Student: How can a nanobody grip a surface that mixes greasy side chains with charged ones and backbone groups that would otherwise bond to water? The target is a Pseudomonas diguanylate cyclase.

Target: MALLMLDIDRFKLINDNWGHSTGDEVLKHLATLCSALVRPQDLMARYGGEEFCVLMPGIGIEQASVMAETLRAAVAQSVCLPNPQTMLSTAPSPEVRLTISIGVAELLQDDCHSLEELVARADRRLYAAKQNGRNQVVADDALVAMRQT

Starting nanobody: QVQLVESGGGSVQAGGSLRLSCVASGDTSRLREMGWFRQAPGKEREGVAALSKFYGKTYYADSVKGRFTVSLDNAKNTVYLQMNSLKPEDTALYYCAATPFILEDPLSDSFYLYWGQGTQVTVSA

Structure prediction before any mutation:
């Protein structure tokens, strides 16, 4: 059972430059893309603020990492076209381009003993993805360990 | 690619009843949460009642608890809102909403991806 923890890169800048109404449209855009790509049995849930997660039953870390990279690439190649009537007059563009960072963990391969431990592992790896330059997937602790020194 | 169409709105005297219907069409197999929201003139949109298919639970705003009932007919992809003991304060444009996301608060309009155009409910004194 694998978990993907996802966050929009620099979402505060999107809100600051286009306005919060456009930020909400960007969240819907992301959610729509992810919903179209995940498996029917995968569960999507909001996890506070602009973060959400995908719970993937029956697959290991390698297959979950492939799905995570598929989602990351799809978002990076996409364009959000928000309502021009609700965006700030100072908005830099009628289009919003965005990326996401993703942390991946798997219940057994990462030796998790609870859902809370699985979430914490994925969230720690999400944080590492952001620290390593954003727009990337982290599925192991090698890059996380390097940052702690 | 989910469309929601509300019906059943209208005018009724205080103490009356109405039943709203919302028919979902398109790719509905992934929907996890369905809900009813309302917006009165000059007010913010607020959650009224919701049904979580994932938790098997219904949720109600305090202002409607005991008077309104949300239900789902899976065979017809239709969610209902039975509104009893209507008050003038219930006058609003009522929206159906749905999402593939499991929500922490199904009465919050955050992460509801699909929305109907709304149906008017007017309750006269």
């Amino acid at each position: 059972m694998a978990l993907l923890m996802l966050d929009i890169d620099r979402f505060k800048l999107i809100n600051d430059n286009w306005g919060h109404s456009t930020g909400d449209e960007v969240l819907k855009h992301l959610a729509t893309l992810c919903s179209a790509l995940v498996r029917p049995q995968d569960l999507m849930a909001r996890y506070g603020g602009e973060e959400f997660c995908v719970l993937m039953p029956g697959i290991g870390i390698e297959q979950a990492s492939v799905m995570a990279e598929t989602l990351r690439a799809a978002v990076a190649q996409s364009v959000c076209l928000p309502n021009p009537q609700t965006m700030l007059s100072t908005a830099p563009s009628p289009e919003v381009r965005l990326t996401i960072s993703i942390g991946v963990a798997e219940l057994l391969q990462d030796d998790c003993h609870s859902l809370e431990e699985l979430v914490a592992r994925a969230d720690r790896r999400l944080y590492a993805a952001k620290q390593n330059g954003r727009n990337q997937v982290v599925a192991d602790d090698a890059l996380v360990a390097m940052r702690q020194t | 690619q989910v469309q929601l169409v509300e019906s059943g709105g209208g005018s009724v005297q205080a103490g009356g009843s109405l039943r709203l219907s919302c028919v979902a069409s398109g790719d509905t197999s992934r929907l996890r949460e369905m809900g009813w929201f309302r917006q009165a003139p000059g007010k913010e949109r607020e959650g009224v009642a919701a049904l979580s298919k994932f938790y098997g639970k219904t949720y109600y705003a305090d202002s409607v608890k005991g008077r309104f009932t949300v239900s789902l007919d899976n065979a017809k992809n239709t969610v209902y809102l039975q509104m009893n003991s209507l008050k003038p304060e219930d006058t609003a444009l009522y929206y159906c909403a749905a999402t593939p996301f499991i929500l922490e608060d199904p009465l919050s309009d955050s992460f509801y991806l699909y929305w109907g155009q709304g149906t008017q409910v007017t309750v006269s004194a």

Tutor: It has to bury the greasy parts without stranding the polar ones, across a site of helix, strand and loop. All structures and binding outcomes here are computed, not measured. Numbering is sequential along each chain, not an antibody scheme. Swaps are always in the binder, and each mutant is compared with the template, the best design so far.

Student: R32 in CDR1 only grazes target P40, D42 and L43. Does R32K sacrifice predicted binding strength?

Tutor: No, it is about preserved, and the template stays. Lysine just brushes target L43, so there was probably little to lose in this pose.

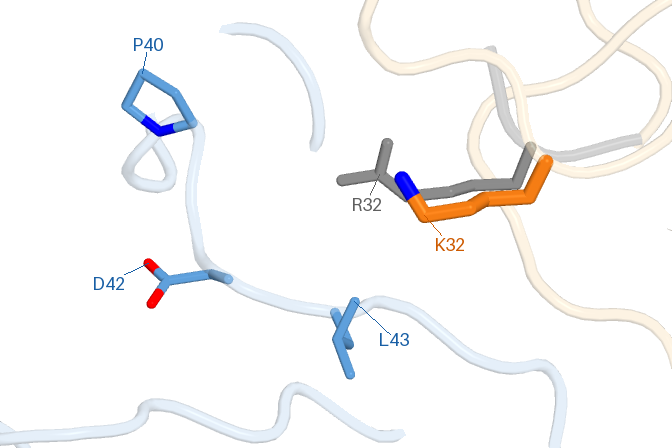
R32K near target P40, D42 and L43, with the old side chain gray, the new one orange and target residues blue. The close-ups each come from a single predicted structure, whose polar contacts are dashed; the text goes by what most predictions agree on, which may be fewer bonds.

Student: F101 in CDR3 lies against target A31, M44, A45 and F52. Does F101Y do anything to modelled binding?

Tutor: Yes, it weakens it greatly, and no reliable pose emerges. The added hydroxyl probably finds neither room nor a partner in this nonpolar patch.

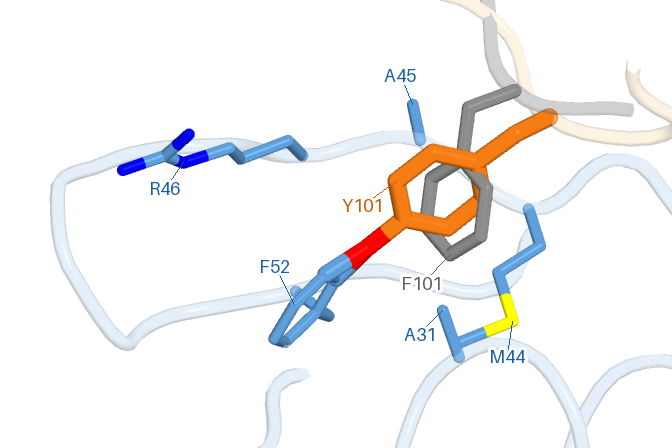
F101Y with target A31, M44, A45, R46 and F52.

Student: R30 hydrogen-bonds to the backbone of target S35 and V38, P100 rests on target M44, and S110 skims target R46. Should we expect looser binding after R30W, P100H and S110H?

Tutor: Yes, far looser, with no trustworthy placement. Losing arginine's backbone bonds could matter, as could crowding by the new rings, but the three swaps can't be separated.

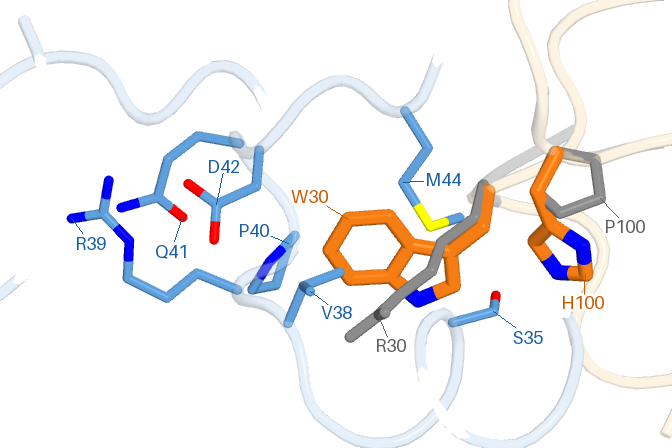
R30W and P100H overlaid on the template's pose, near target S35, V38, P40 and M44.

Student: S29 has no steady partner, P100 touches target M44, and F101 covers the nonpolar patch. Label the prediction for S29F, P100T and F101I together: beneficial, detrimental or neutral.

Tutor: Strongly beneficial, and this becomes the template. F29 meets target P40, T100 hydrogen-bonds to target S35, and I101 keeps target A31, M44 and A45. Binder R30 also reaches P40, and binder R32 bonds to the backbone of P40 and D42, while binder I102 loses target A45 and its backbone bond to R46. Better anchoring on the target's loop may help, but no single swap can be credited.

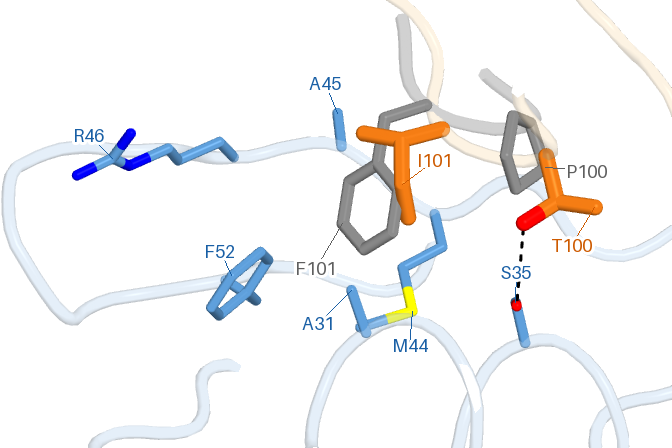
F101I and P100T with target A31, S35, M44, A45 and F52.

Student: F29 now sits on target P40, I101 on the patch, and L113 on target K28 and A31. Assume F29L, I101M and L113Q are introduced. Is binding predicted to drop?

Tutor: Yes, sharply. L29 lets go of P40, M101 trades target M44 for R46 and F52, and Q113 hydrogen-bonds to target T32. That bond may not repay the lost packing, though the blame can't be assigned to one swap.

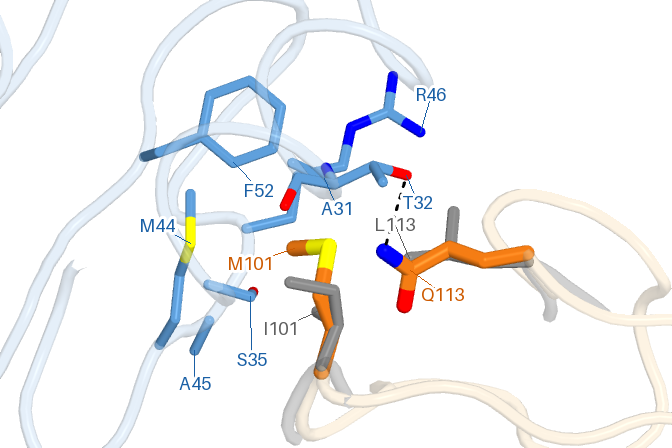
I101M and L113Q with target A31, T32, M44, R46 and F52.

Student: I102 leans on target L43 and pairs backbone to backbone with target M44. Does I102T cost predicted strength?

Tutor: Yes, a great deal. The backbone bond survives, but the L43 contact goes, and binder I101 loses target A45. Threonine is branched like isoleucine, yet seems too small and polar to cover that leucine.

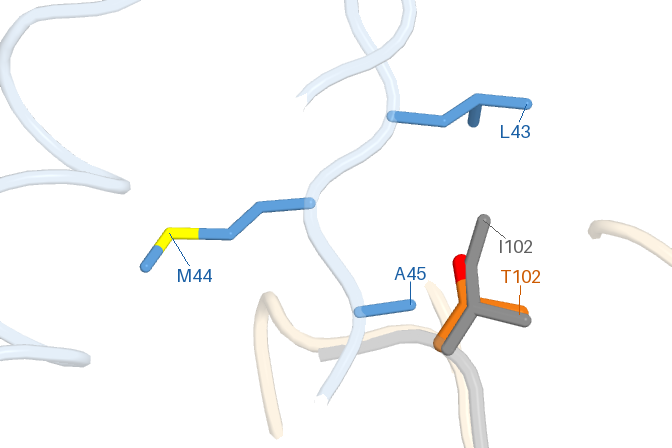
I102T with target L43, M44 and A45.

Student: T100 hydrogen-bonds to target S35. Does T100V affect computed binding at all?

Tutor: Yes, it weakens it severely. Valine hardly reaches target S35 or M44. It has nearly threonine's shape without the hydroxyl, which points to the hydrogen bond as what matters.

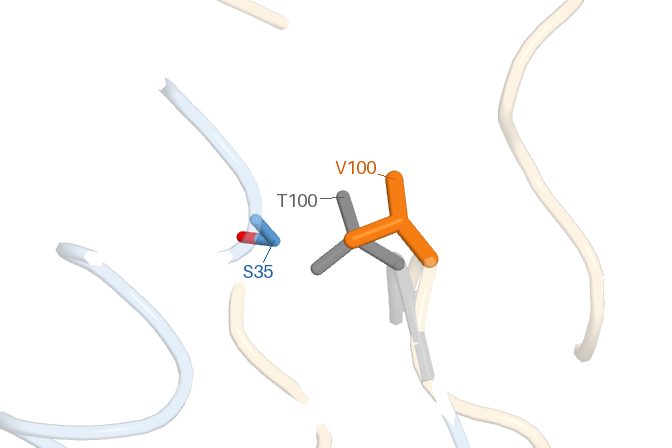
T100V beside target S35.

Student: R32 now bonds to the backbone of target P40 and D42. Is the target predicted to be held less tightly after R32Y?

Tutor: Yes, much less, and the pose becomes uncertain. A rigid ring may fit poorly beside this loop, where a flexible, positive side chain can reach backbone carbonyls.

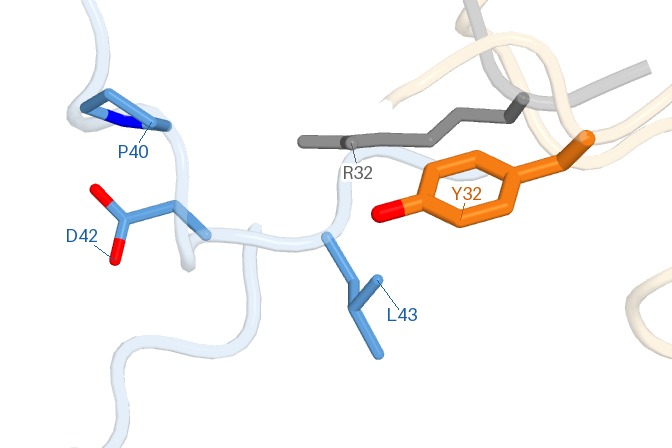
R32Y with target P40, D42 and L43.

Student: I101 contacts target A31, M44 and A45. Is I101A predicted to be beneficial, detrimental or neutral?

Tutor: Very detrimental, leaving no dependable pose. A lone methyl group presumably can't fill the space that isoleucine or phenylalanine occupies.

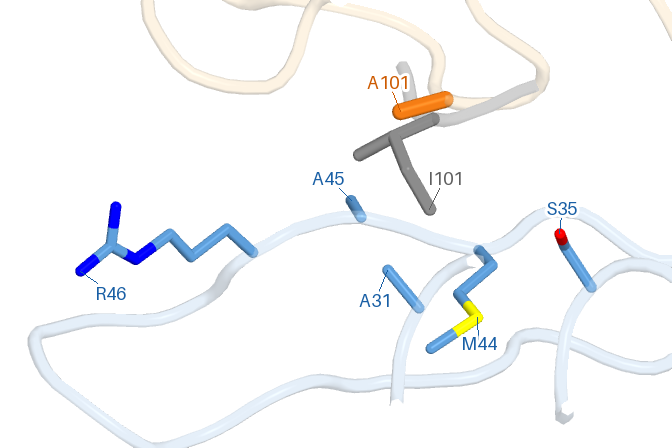
I101A overlaid on the template's pose, near target A31, M44 and A45.

Student: F111 in CDR3 touches target L27, A31, R46 and F52. Suppose we introduce F111L. Is binding predicted to fall?

Tutor: No, it's predicted to rise, and this becomes the template. Leucine trades target A31 for K28 and keeps the rest, while binder I102 regains target A45. A nonaromatic side chain may settle here more easily than a flat ring.

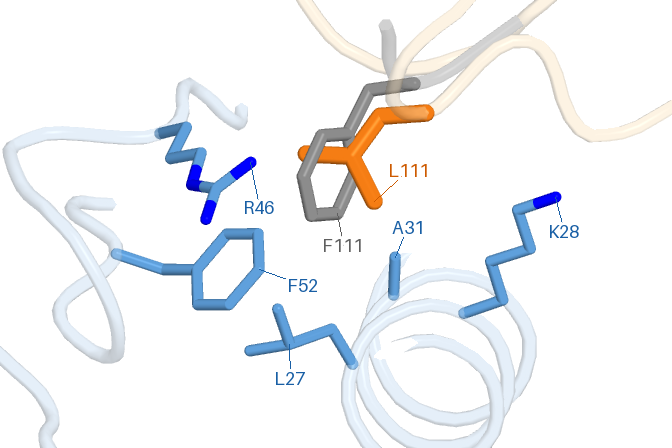
F111L with target L27, K28, A31, R46 and F52.

Student: F29 rests on target P40, E33 has no steady contact, and I101 fills the patch. Do F29S, E33I and I101F together sacrifice modelled strength?

Tutor: Yes, plainly. S29 loses P40, and I33 finds no partner. F101 adds target F52, but binder L111 loses target L27 and K28. The ring may displace that neighbour, though the loss at P40 could equally be responsible.

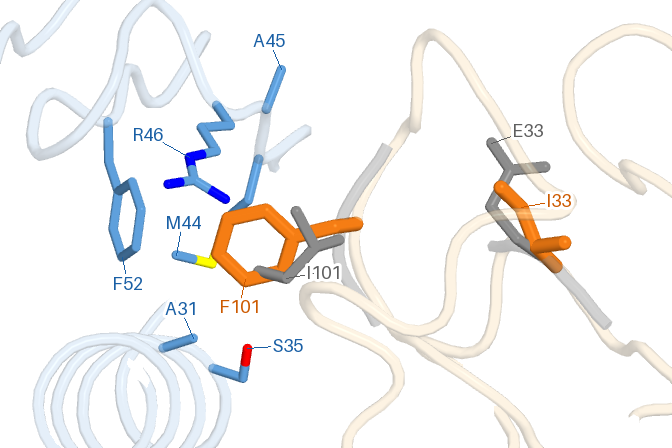
I101F and E33I, with target A31, M44, A45 and F52.

Student: F54 in CDR2 lies on target L43. Does F54D change predicted binding?

Tutor: Yes, it weakens it. Aspartate scarcely touches L43, and a short, charged group is probably poor cover for leucine. Binder I102 recovers its backbone bond to target R46, but that doesn't compensate.

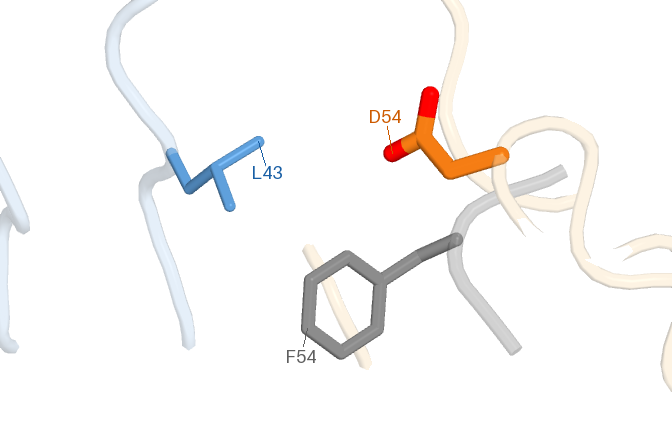
F54D beside target L43.

Student: L113 sits against target K28 and A31. Is a looser hold expected after L113F?

Tutor: Yes, far looser. Phenylalanine keeps both partners and adds target T32, and binder I102 again bonds to target R46. The contacts don't explain the loss, though the ring may be too bulky against the helix.

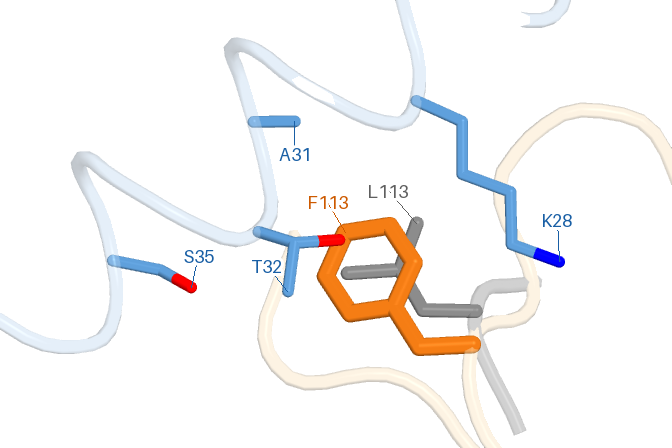
L113F with target K28, A31, T32 and S35.

Student: T100 has its hydrogen bond to target S35. Which label does the prediction give T100S: beneficial, detrimental or neutral?

Tutor: Neutral, so threonine stays. Serine keeps the bond. Taken with the valine mutant, this suggests the hydroxyl is needed and the methyl dispensable.

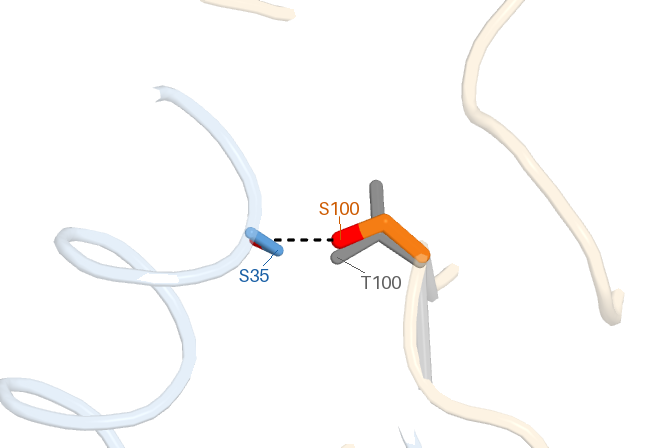
T100S beside target S35.

Student: L111 touches target L27, K28, R46 and F52. If L111V is introduced, is binding predicted to drop?

Tutor: No, it's predicted to stay about level, and leucine remains. Valine touches target L27, A31 and F52. Binder R32 loses its backbone bonds, while binder I101 gains target F52 and I102 bonds to target R46. These changes may cancel, so R32's bonds seem replaceable.

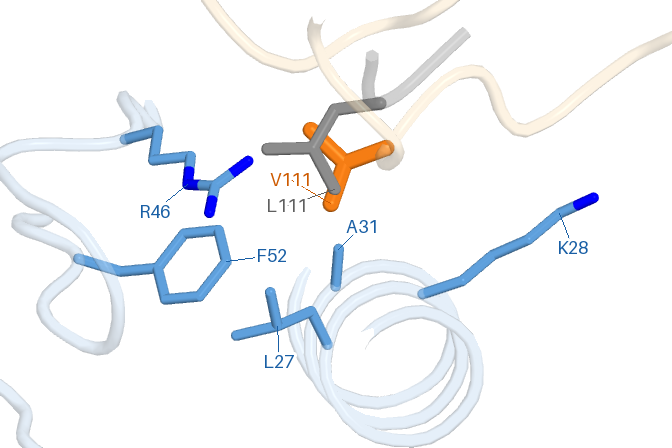
L111V with target L27, K28, A31, R46 and F52.

Student: With L111 still on target L27, K28, R46 and F52, does L111M sacrifice predicted strength?

Tutor: No, strength improves, and this becomes the template. Methionine keeps the same partners, and binder I102 even loses target A45, so the contacts don't account for the gain. Its flexible, unbranched chain may simply fit more comfortably.

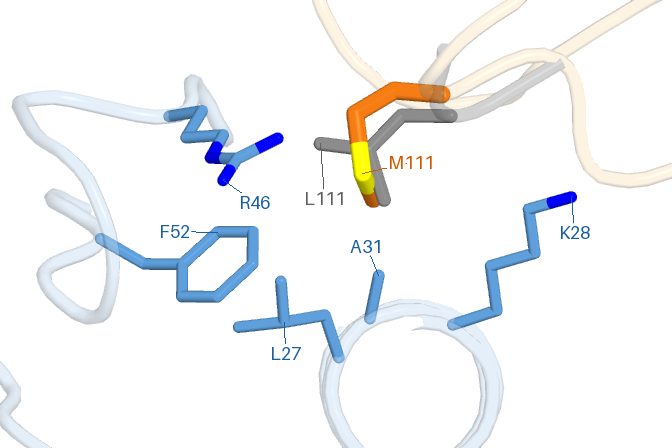
L111M with target L27, K28, A31, R46 and F52.

Student: Which design is best overall?

Tutor: That last template, carrying S29F, P100T, F101I and F111M. It is predicted to bind far better than the start, with a confidently modelled interface.

Final nanobody: QVQLVESGGGSVQAGGSLRLSCVASGDTFRLREMGWFRQAPGKEREGVAALSKFYGKTYYADSVKGRFTVSLDNAKNTVYLQMNSLKPEDTALYYCAATTIILEDPLSDSMYLYWGQGTQVTVSA

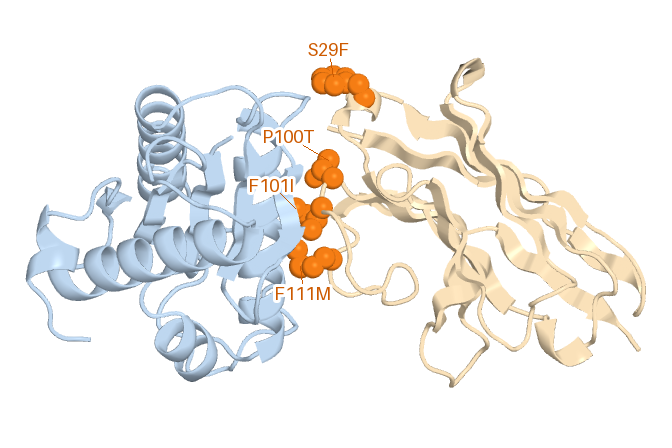
The final complex, with the target pale blue, the binder pale orange and side chains that differ from the start as orange spheres.

Student: So what does this target want from a binder?

Tutor: The predictions favor a nonpolar CDR3 core of carefully sized side chains. That means isoleucine at 101 on target A31, M44 and A45, and isoleucine at 102 covering target L43 while its backbone pairs with M44. Position 111 does best with methionine, ahead of leucine or valine, and 113 with leucine against the target's helix. Binder F54 adds cover for L43.

Beside that core, they favor a small hydroxyl side chain at 100 for target S35. In CDR1, the best design has arginines at 30 and 32 bonding to target backbone and phenylalanine at 29 on target P40, although 29 and 30 change only alongside other swaps.

They disfavor tyrosine or alanine at 101, the polar replacements at 54 and 102, valine at 100, tyrosine at 32 and phenylalanine at 113. Extra contacts alone don't promise tighter predicted binding.